Mutations in a nanobody designed against a DUF4488 domain protein

The target was a DUF4488 domain-containing protein from Gammaproteobacteria, possibly a single domain of the full protein. Its site consisted mostly of strands bearing aromatic, aliphatic and charged side chains, together with loops and a short helical segment.

Target sequence: MKRLTKITLIGIFILSANAFANPFSGTWKLVAGEYINHEGVLVNYQDLNLSSIKVITNRYFSFVSMSGDKFWSSGTGKFSYTNDEYIEVPIYTSYKTASGKTYTFSYQLLGDIWHNARWENGLRVEYETWQRIE

Starting nanobody sequence: QVQLVESGGGLVQAGGSLRLSCAASGFTDSIQAMAWFRRAPGKEREFVAAINSINGNTFYTDSVKGRFTISRDHAKNTVSLQMNSLRPEDTAVYYCAARVEYYGPAPRFDYWGQGTRVTVSA

In silico complex, binder last:
């Protein structure tokens, strides 16, 4: 019996979506966001009725954010990561960015849940939660 | 050096109107969004209205839609909140907020004023 088993394994392996996958690869929906202003007051921007989808490929990110039915912002660029940091470099945005600015976050990636945090002087000043939908 | 200064608060009867204003000074970069938040007695600070300074889009929490209007004067670096048909539930300290680096999916307001008190009597 050496018939179709090899063909099936090849077929299954070819259909794997992981050939270029990194742990952030996929389509993500924003489910929560908060930041702490300079007075130490927590601000939850879910109150802005914000919806966002972010797509991550091998080297690029792209997102669109809406508040209700109205366009809020969008951005596309390159991303990279280390064991400790998730880093975005915007290329095309609906808003002005500082020239050559990188945006660096610490992250926690737990399967289909992705937490991003930004730190200033040891204080967490920004926190985002994303859920993978693909 | 960066300052946001609110004005226009006060005491008003239900059904009345107030116009809040916020002057921005000391910013070296362009302000990309401005907003109003409020804190009612015993409650957390909540979003009221925002304006995206780049595309002019305005955003409102549901409880103020149709009653409040946010606007911005780029030449004066001011934002205003026209508040009509005021209700006792609108009683709060109102805070102006600004964003100079508008990055990412959510607007992040890093600069805040000290607040102006609005009291709406029954």
């Amino acid at each position: 019996m050496k018939r179709l088993t090899k063909i099936t394994l090849i077929g299954i392996f070819i259909l794997s979506a992981n050939a270029f996958a990194n742990p952030f690869s996929g389509t993500w929906k924003l489910v929560a966001g908060e930041y702490i202003n300079h007075e130490g007051v927590l601000v939850n921007y879910q109150d802005l009725n914000l919806s966002s989808i972010k797509v991550i490929t091998n080297r690029y990110f792209s997102f669109v954010s809406m508040s209700g039915d109205k366009f809020w912002s969008s951005g596309t660029g390159k991303f990279s990561y280390t064991n400790d940091e998730y880093i975005e470099v915007p290329i095309y945005t609906s808003y002005k960015t500082a020239s050559g600015k990188t945006y660096t976050f610490s992250y926690q990636l737990l399967g289909d849940i992705w937490h991003n945090a930004r730190w200033e002087n040891g204080l967490r000043v920004e926190y985002e939660t994303w859920q993978r939908i693909e | 050096q960066v300052q946001l200064v609110e004005s226009g608060g006060g005491l008003v009867q239900a059904g009345g109107s107030l116009r809040l204003s916020c002057a921005a000074s000391g910013f070296t970069d362009s302000i990309q969004a401005m907003a109003w938040f409020r804190r009612a007695p015993g409650k957390e600070r909540e979003f009221v209205a925002a304006i995206n300074s780049i595309n002019g889009n305005t955003f409102y929490t549901d409880s103020v839609k149709g009653r409040f209007t946010i606007s911005r004067d780029h030449a004066k670096n001011t934002v205003s909140l026209q508040m009509n048909s005021l209700r006792p539930e609108d009683t709060a300290v109102y805070y102006c907020a600004a964003r100079v680096e508008y990055y990412g999916p959510a607007p992040r307001f890093d600069y805040w004023g000290q607040g102006t008190r609005v009291t709406v009597s029954a």

All structures and outcomes were computed, so statements about binding describe the quality of a predicted interface and rest on no experiment. Residues are numbered sequentially along each chain, without an antibody numbering scheme. Each trial mutated the template, meaning the best nanobody so far.

In trial 1, Gln32Trp+Tyr103Leu scored below the starting design. Gln32 in CDR1 had hydrogen-bonded to the backbone of target Lys96, while the binder's Tyr103 in CDR3 had bonded to target Glu88 and rested against target Pro90, Tyr95 and Tyr103. Leucine lacks the hydroxyl and tryptophan is much bulkier than glutamine, but the variant could not be placed reliably, so the cause remained open.

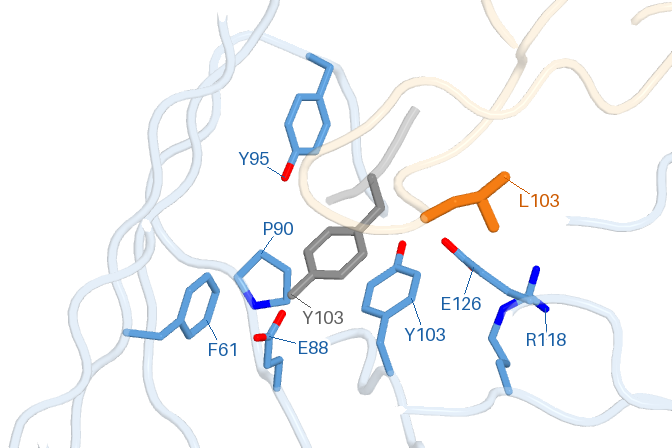
Binder Tyr103Leu is shown near target Glu88, Pro90, Tyr95 and Tyr103, with the old side chain gray, the new one orange and target residues blue. In every panel, a dashed line is a polar contact in that particular model; only those that persist from model to model count as bonds in the text.

Computed binding went down sharply with Pro107Leu+Arg108Asn in trial 2. In CDR3, Pro107 had lain against target Leu48 and Trp72, and Arg108 had formed a salt bridge with target Glu126. No dependable complex emerged. Losing the rigid proline ring, the positive charge or both could account for this.

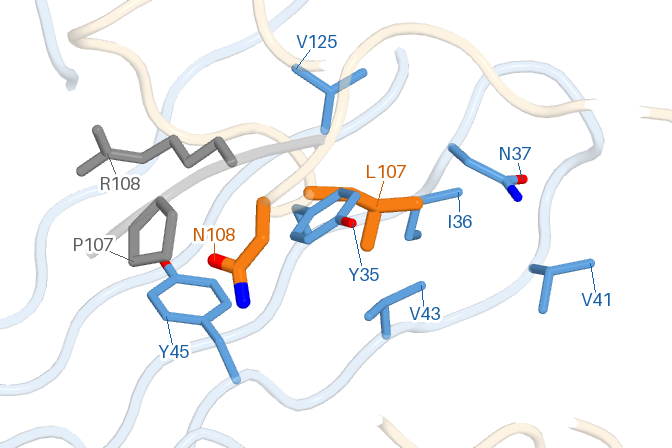
Arg108Asn and Pro107Leu are overlaid on the template's pose, with target Tyr35, Ile36, Tyr45 and Val125.

Trial 3, Ser30Pro+Asn57Asp+Phe59Ile, underperformed in silico. Ser30 in CDR1 had only grazed target Lys96. In CDR2, Asn57 had hydrogen-bonded to the backbone of target Phe71, and Phe59 had covered target Ser67 and Trp72. Aspartate lacks the amide donor and isoleucine the flat ring, though the uncertain model could not distinguish their effects.

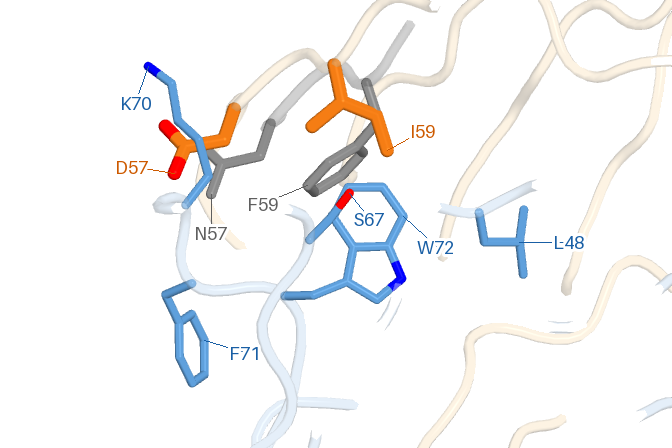
Phe59Ile and Asn57Asp appear beside target Ser67, Phe71 and Trp72.

The lone mutation of trial 4, Ser53Leu, gave a lower predicted affinity. This CDR2 serine had made no consistent contact with the target, and the variant had no reliable placement, so contacts did not explain the loss.

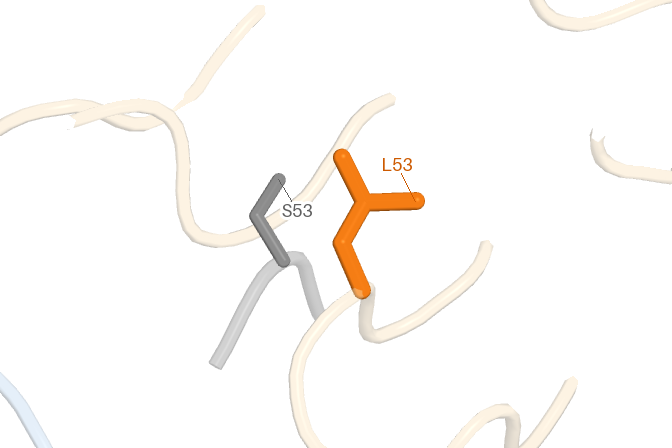
Ser53Leu is shown with no target residue close enough to draw.

In trial 5, Pro105Thr+Ala106Phe+Pro107Leu scored far below the template. Pro105 had nestled against target Leu30, Glu128 and Trp130, with its backbone hydrogen-bonded to target Ser65. Ala106 had touched target Tyr45, and Pro107 target Leu48 and Trp72. The variant's binding mode was unresolved, perhaps because larger, more flexible residues spoiled the fit of this compact CDR3 segment.

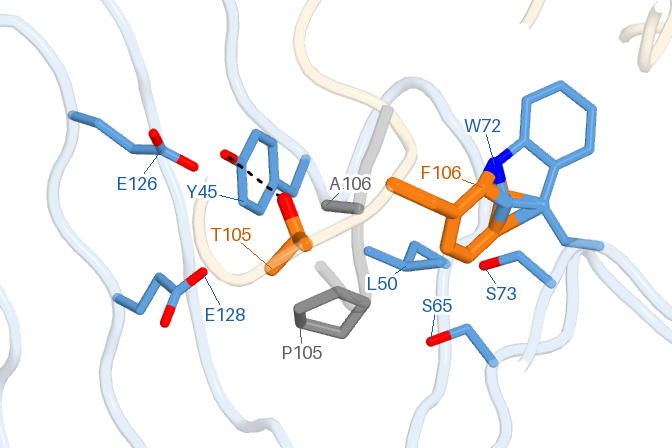
Pro105Thr and Ala106Phe are drawn among target Tyr45, Ser65, Trp72 and Glu128.

Asn57Ser+Pro105Thr, in trial 6, was predicted to bind much worse. The new contacts could not be established. Serine may be too short to reach the backbone of target Phe71 as Asn57 had, and threonine may not hold the loop against target Ser65 and Trp130 as Pro105 had.

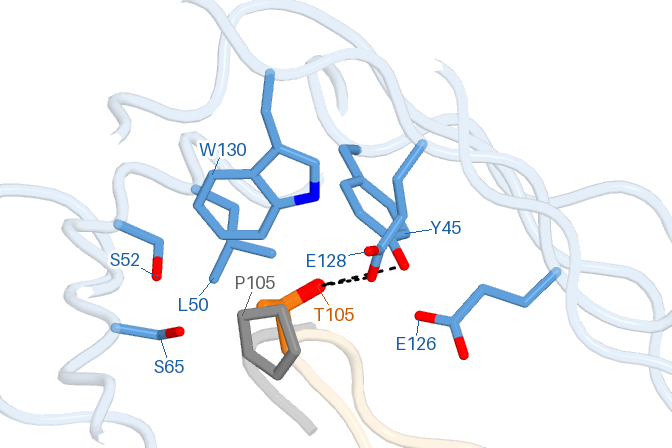
Pro105Thr is shown with target Ser65, Glu128 and Trp130.

With Asn57Gln+Pro107Ala in trial 7, computed binding went down. Glutamine kept the amide that had bonded to target Phe71 but lengthened its reach, while alanine offered less nonpolar surface than proline for target Leu48 and Trp72. Either could have mattered, as the complex was not modelled with confidence. The starting design remained the template.

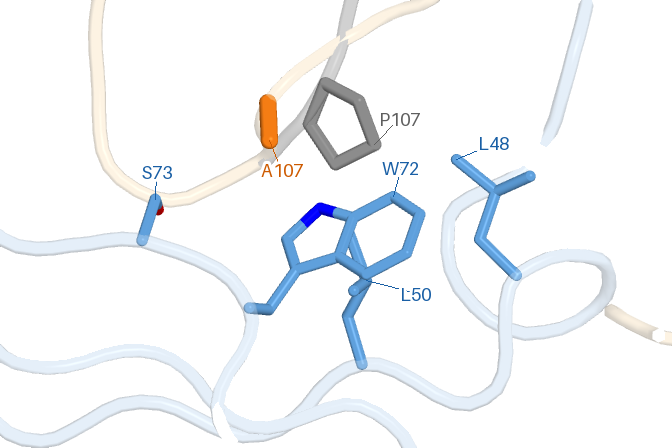
Pro107Ala is seen with target Leu48, Leu50 and Trp72.

In trial 8, Asp29Ser+Ser53Leu scored above the starting design and became the template. Neither position contacted the target consistently, before or after. Elsewhere, binder Ile54 and Arg99 gained contact with target Tyr95, and binder Tyr102 left target Trp72, Ser73 and Tyr95 to hydrogen-bond with target Glu126. Since Ser53Leu alone had lowered predicted affinity, the gain pointed to Asp29Ser in CDR1, at least alongside Leu53. It may have acted indirectly, through loop shape or charge.

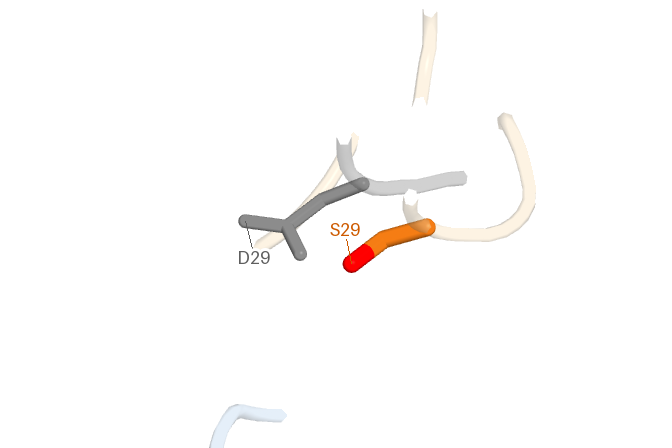
Asp29Ser is shown without target residues, none being close enough to draw.

Predicted affinity was far lower for Gln32Asn+Tyr102Phe+Pro105Thr in trial 9. Asparagine shortened the side chain that had reached the backbone of target Lys96, and phenylalanine removed the hydroxyl from a residue bonded to target Glu126. Threonine replaced a ring seated against target Phe63 and Trp130. With no trustworthy pose, the loss could not be apportioned.

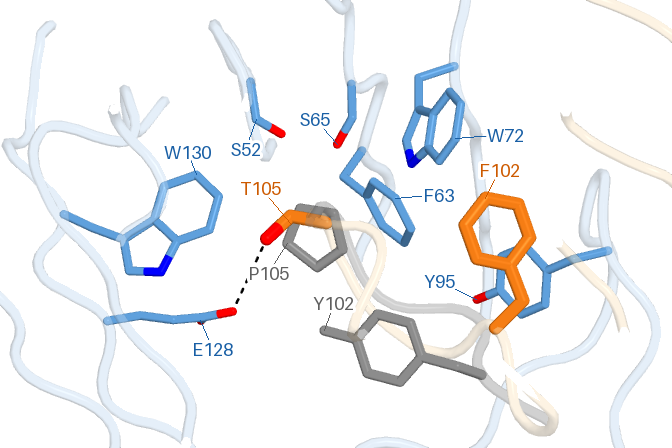
Pro105Thr and Tyr102Phe appear with target Phe63, Ser65, Trp72, Tyr95 and Trp130.

Trial 10, Gln32Asn+Pro105Ala, underperformed the template in silico. Gln32 had met target Tyr95 and Lys96, and Pro105 target Phe63, Ser65 and Trp130, but their replacements could not be located reliably. The milder loss than in trial 9 could mean that alanine was better tolerated than threonine, that keeping binder Tyr102 helped, or both.

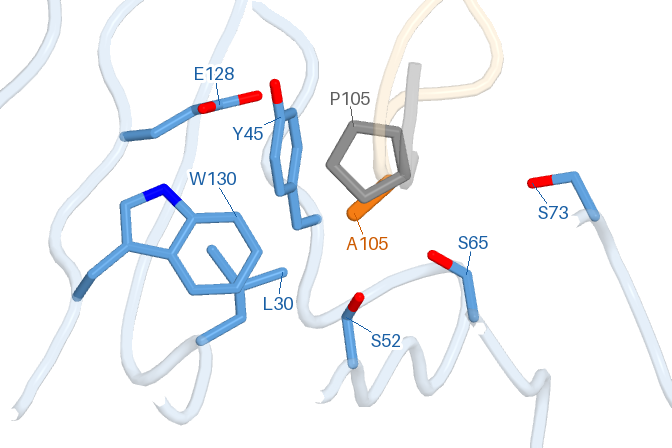
Pro105Ala is drawn near target Leu30, Ser65, Glu128 and Trp130.

Computed binding went up with Phe59Leu+Tyr111Asp in trial 11, and both mutations were carried forward. Leu59 kept contact with target Ser67 and Trp72 while trading target Lys70 and Phe71 for Leu50. In CDR3, Asp111 only brushed target His38, on which the tyrosine had rested. Binder Tyr60 and Asp62 gained hydrogen bonds to target Asn49, as binder Thr58 lost its bond to target Lys70. This suggested a shift around CDR2, but neither mutation could be credited alone.

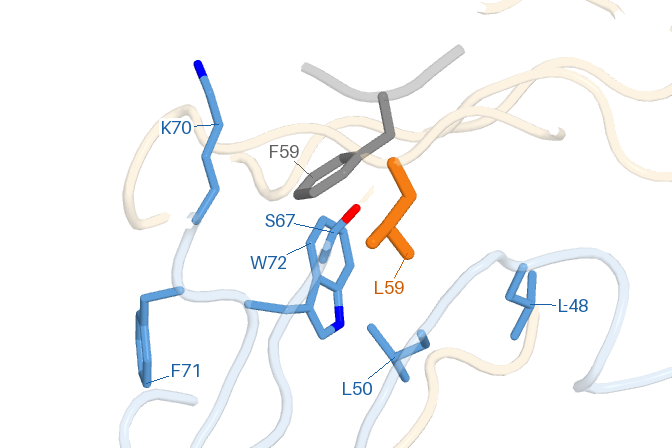
Phe59Leu is shown beside target Leu50, Ser67, Lys70, Phe71 and Trp72.

Tyr103Ile, in trial 12, was predicted to bind better and entered the template. Isoleucine gave up the hydrogen bond to target Glu88 and the contacts with target Pro90 and Tyr95, lying instead against target Tyr103 and Arg118. New hydrogen bonds joined the backbone of binder Tyr102 to target Tyr103, and binder Arg108 to the backbone of target Ile36. The bond to target Glu88 was thus dispensable here, and the smaller side chain may have let CDR3 settle differently.

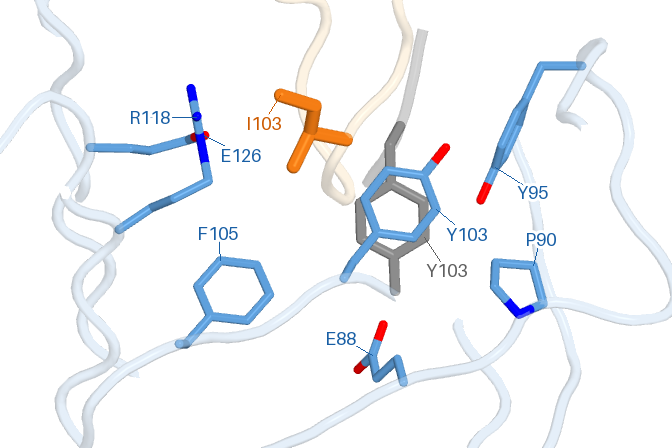
Binder Tyr103Ile is seen among target Glu88, Tyr95, Tyr103 and Arg118.

In trial 13, Leu59Phe+Arg99Leu+Ile103Tyr outperformed the template in silico and replaced it. The restored Phe59 regained target Lys70 and Phe71, and binder Thr58 recovered its backbone bond to that lysine, while the bonds to target Asn49 disappeared. The restored binder Tyr103 kept the isoleucine's partners without returning to target Glu88. Arg99 in CDR3 had scarcely reached target Tyr95, and Leu99 made no lasting contact. As the only mutation that was not a reversion, Arg99Leu was a plausible contributor, but it was never isolated and its contacts offered no explanation.

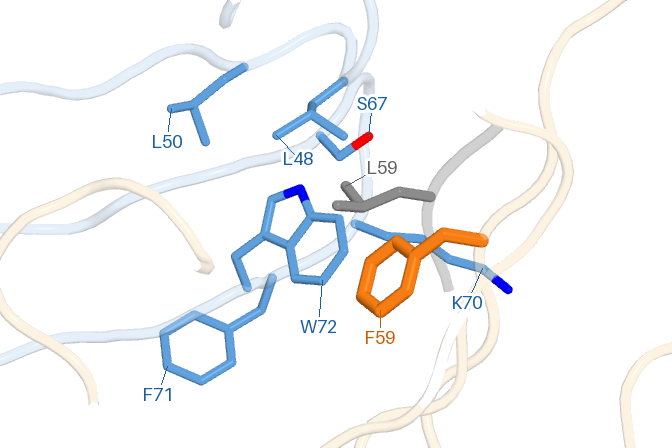
Leu59Phe appears with target Leu50, Ser67, Lys70, Phe71 and Trp72.

Asn52Ile+Phe109Leu scored far below the template in trial 14. Asn52 in CDR2 had made only glancing contact with target Trp72. Phe109 in CDR3 had leaned on the same ring, with its backbone hydrogen-bonded to target Tyr35. Leucine can make that backbone bond in principle, so lost aromatic packing or a disturbed CDR2 seemed plausible causes, although the variant's pose was uncertain.

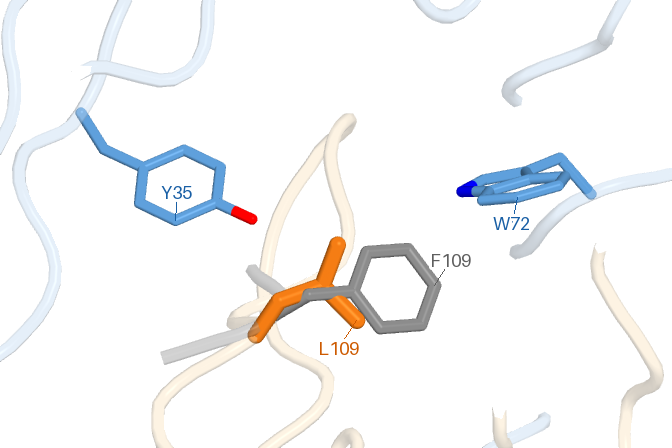
Phe109Leu is drawn with target Tyr35 and Trp72.

In trial 15, Glu101Val+Pro107Met sent computed binding steeply down. Glu101 in CDR3 had formed a salt bridge with target Lys101 and a hydrogen bond with target Tyr103, whereas valine found no stable partner. Met107 retained target Trp72 but lost the proline's contacts with target Leu48 and Leu50. The backbone bond between binder Asp110 and target His38 also vanished, suggesting that the disturbance spread along the loop. Neither mutation was kept.

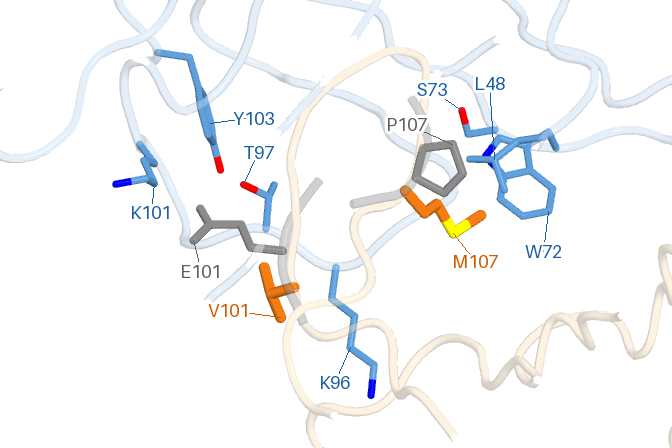
Pro107Met and Glu101Val are shown with target Leu48, Trp72, Lys101 and Tyr103.

The best design was that of trial 13. It differed from the start by Asp29Ser+Ser53Leu+Arg99Leu+Tyr111Asp and had a far higher predicted affinity, with a confidently modelled interface. Of the new residues, only Asp111 contacted the target consistently, now through a hydrogen bond to target His38.

Final nanobody sequence: QVQLVESGGGLVQAGGSLRLSCAASGFTSSIQAMAWFRRAPGKEREFVAAINLINGNTFYTDSVKGRFTISRDHAKNTVSLQMNSLRPEDTAVYYCAALVEYYGPAPRFDDWGQGTRVTVSA

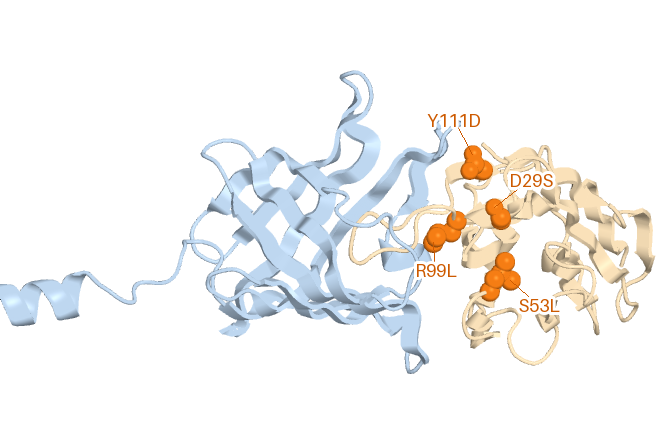
The whole final complex is shown with the target pale blue, the binder pale orange and the side chains of Asp29Ser+Ser53Leu+Arg99Leu+Tyr111Asp as orange spheres.

Against this target, the predictions favored an interface carried mainly by CDR3. They favored compact, rigid prolines at binder positions 105 and 107, the first against target Phe63 and Trp130 and the second against target Leu48, Leu50 and Trp72, with a small alanine between them. Binder Phe59 and Phe109 supplied aromatic packing around target Trp72, while binder Glu101 and Arg108 complemented the charges of target Lys101 and Glu126. Binder Gln32 reached the backbone of target Lys96, and framework Phe37, Phe47 and Trp112 covered the target's nonpolar Val41, Val43 and Leu48.

Binder positions 59 and 103 allowed some latitude, accepting leucine and isoleucine respectively in particular backgrounds, and much of the predicted gain accompanied changes outside the direct contacts. The predictions disfavored variants that replaced either proline, removed the paired charges, or altered binder Gln32, Asn52, Asn57 or Phe109. Those mutations always came in combinations, so the evidence supported preserving this network as a whole more firmly than any single member of it.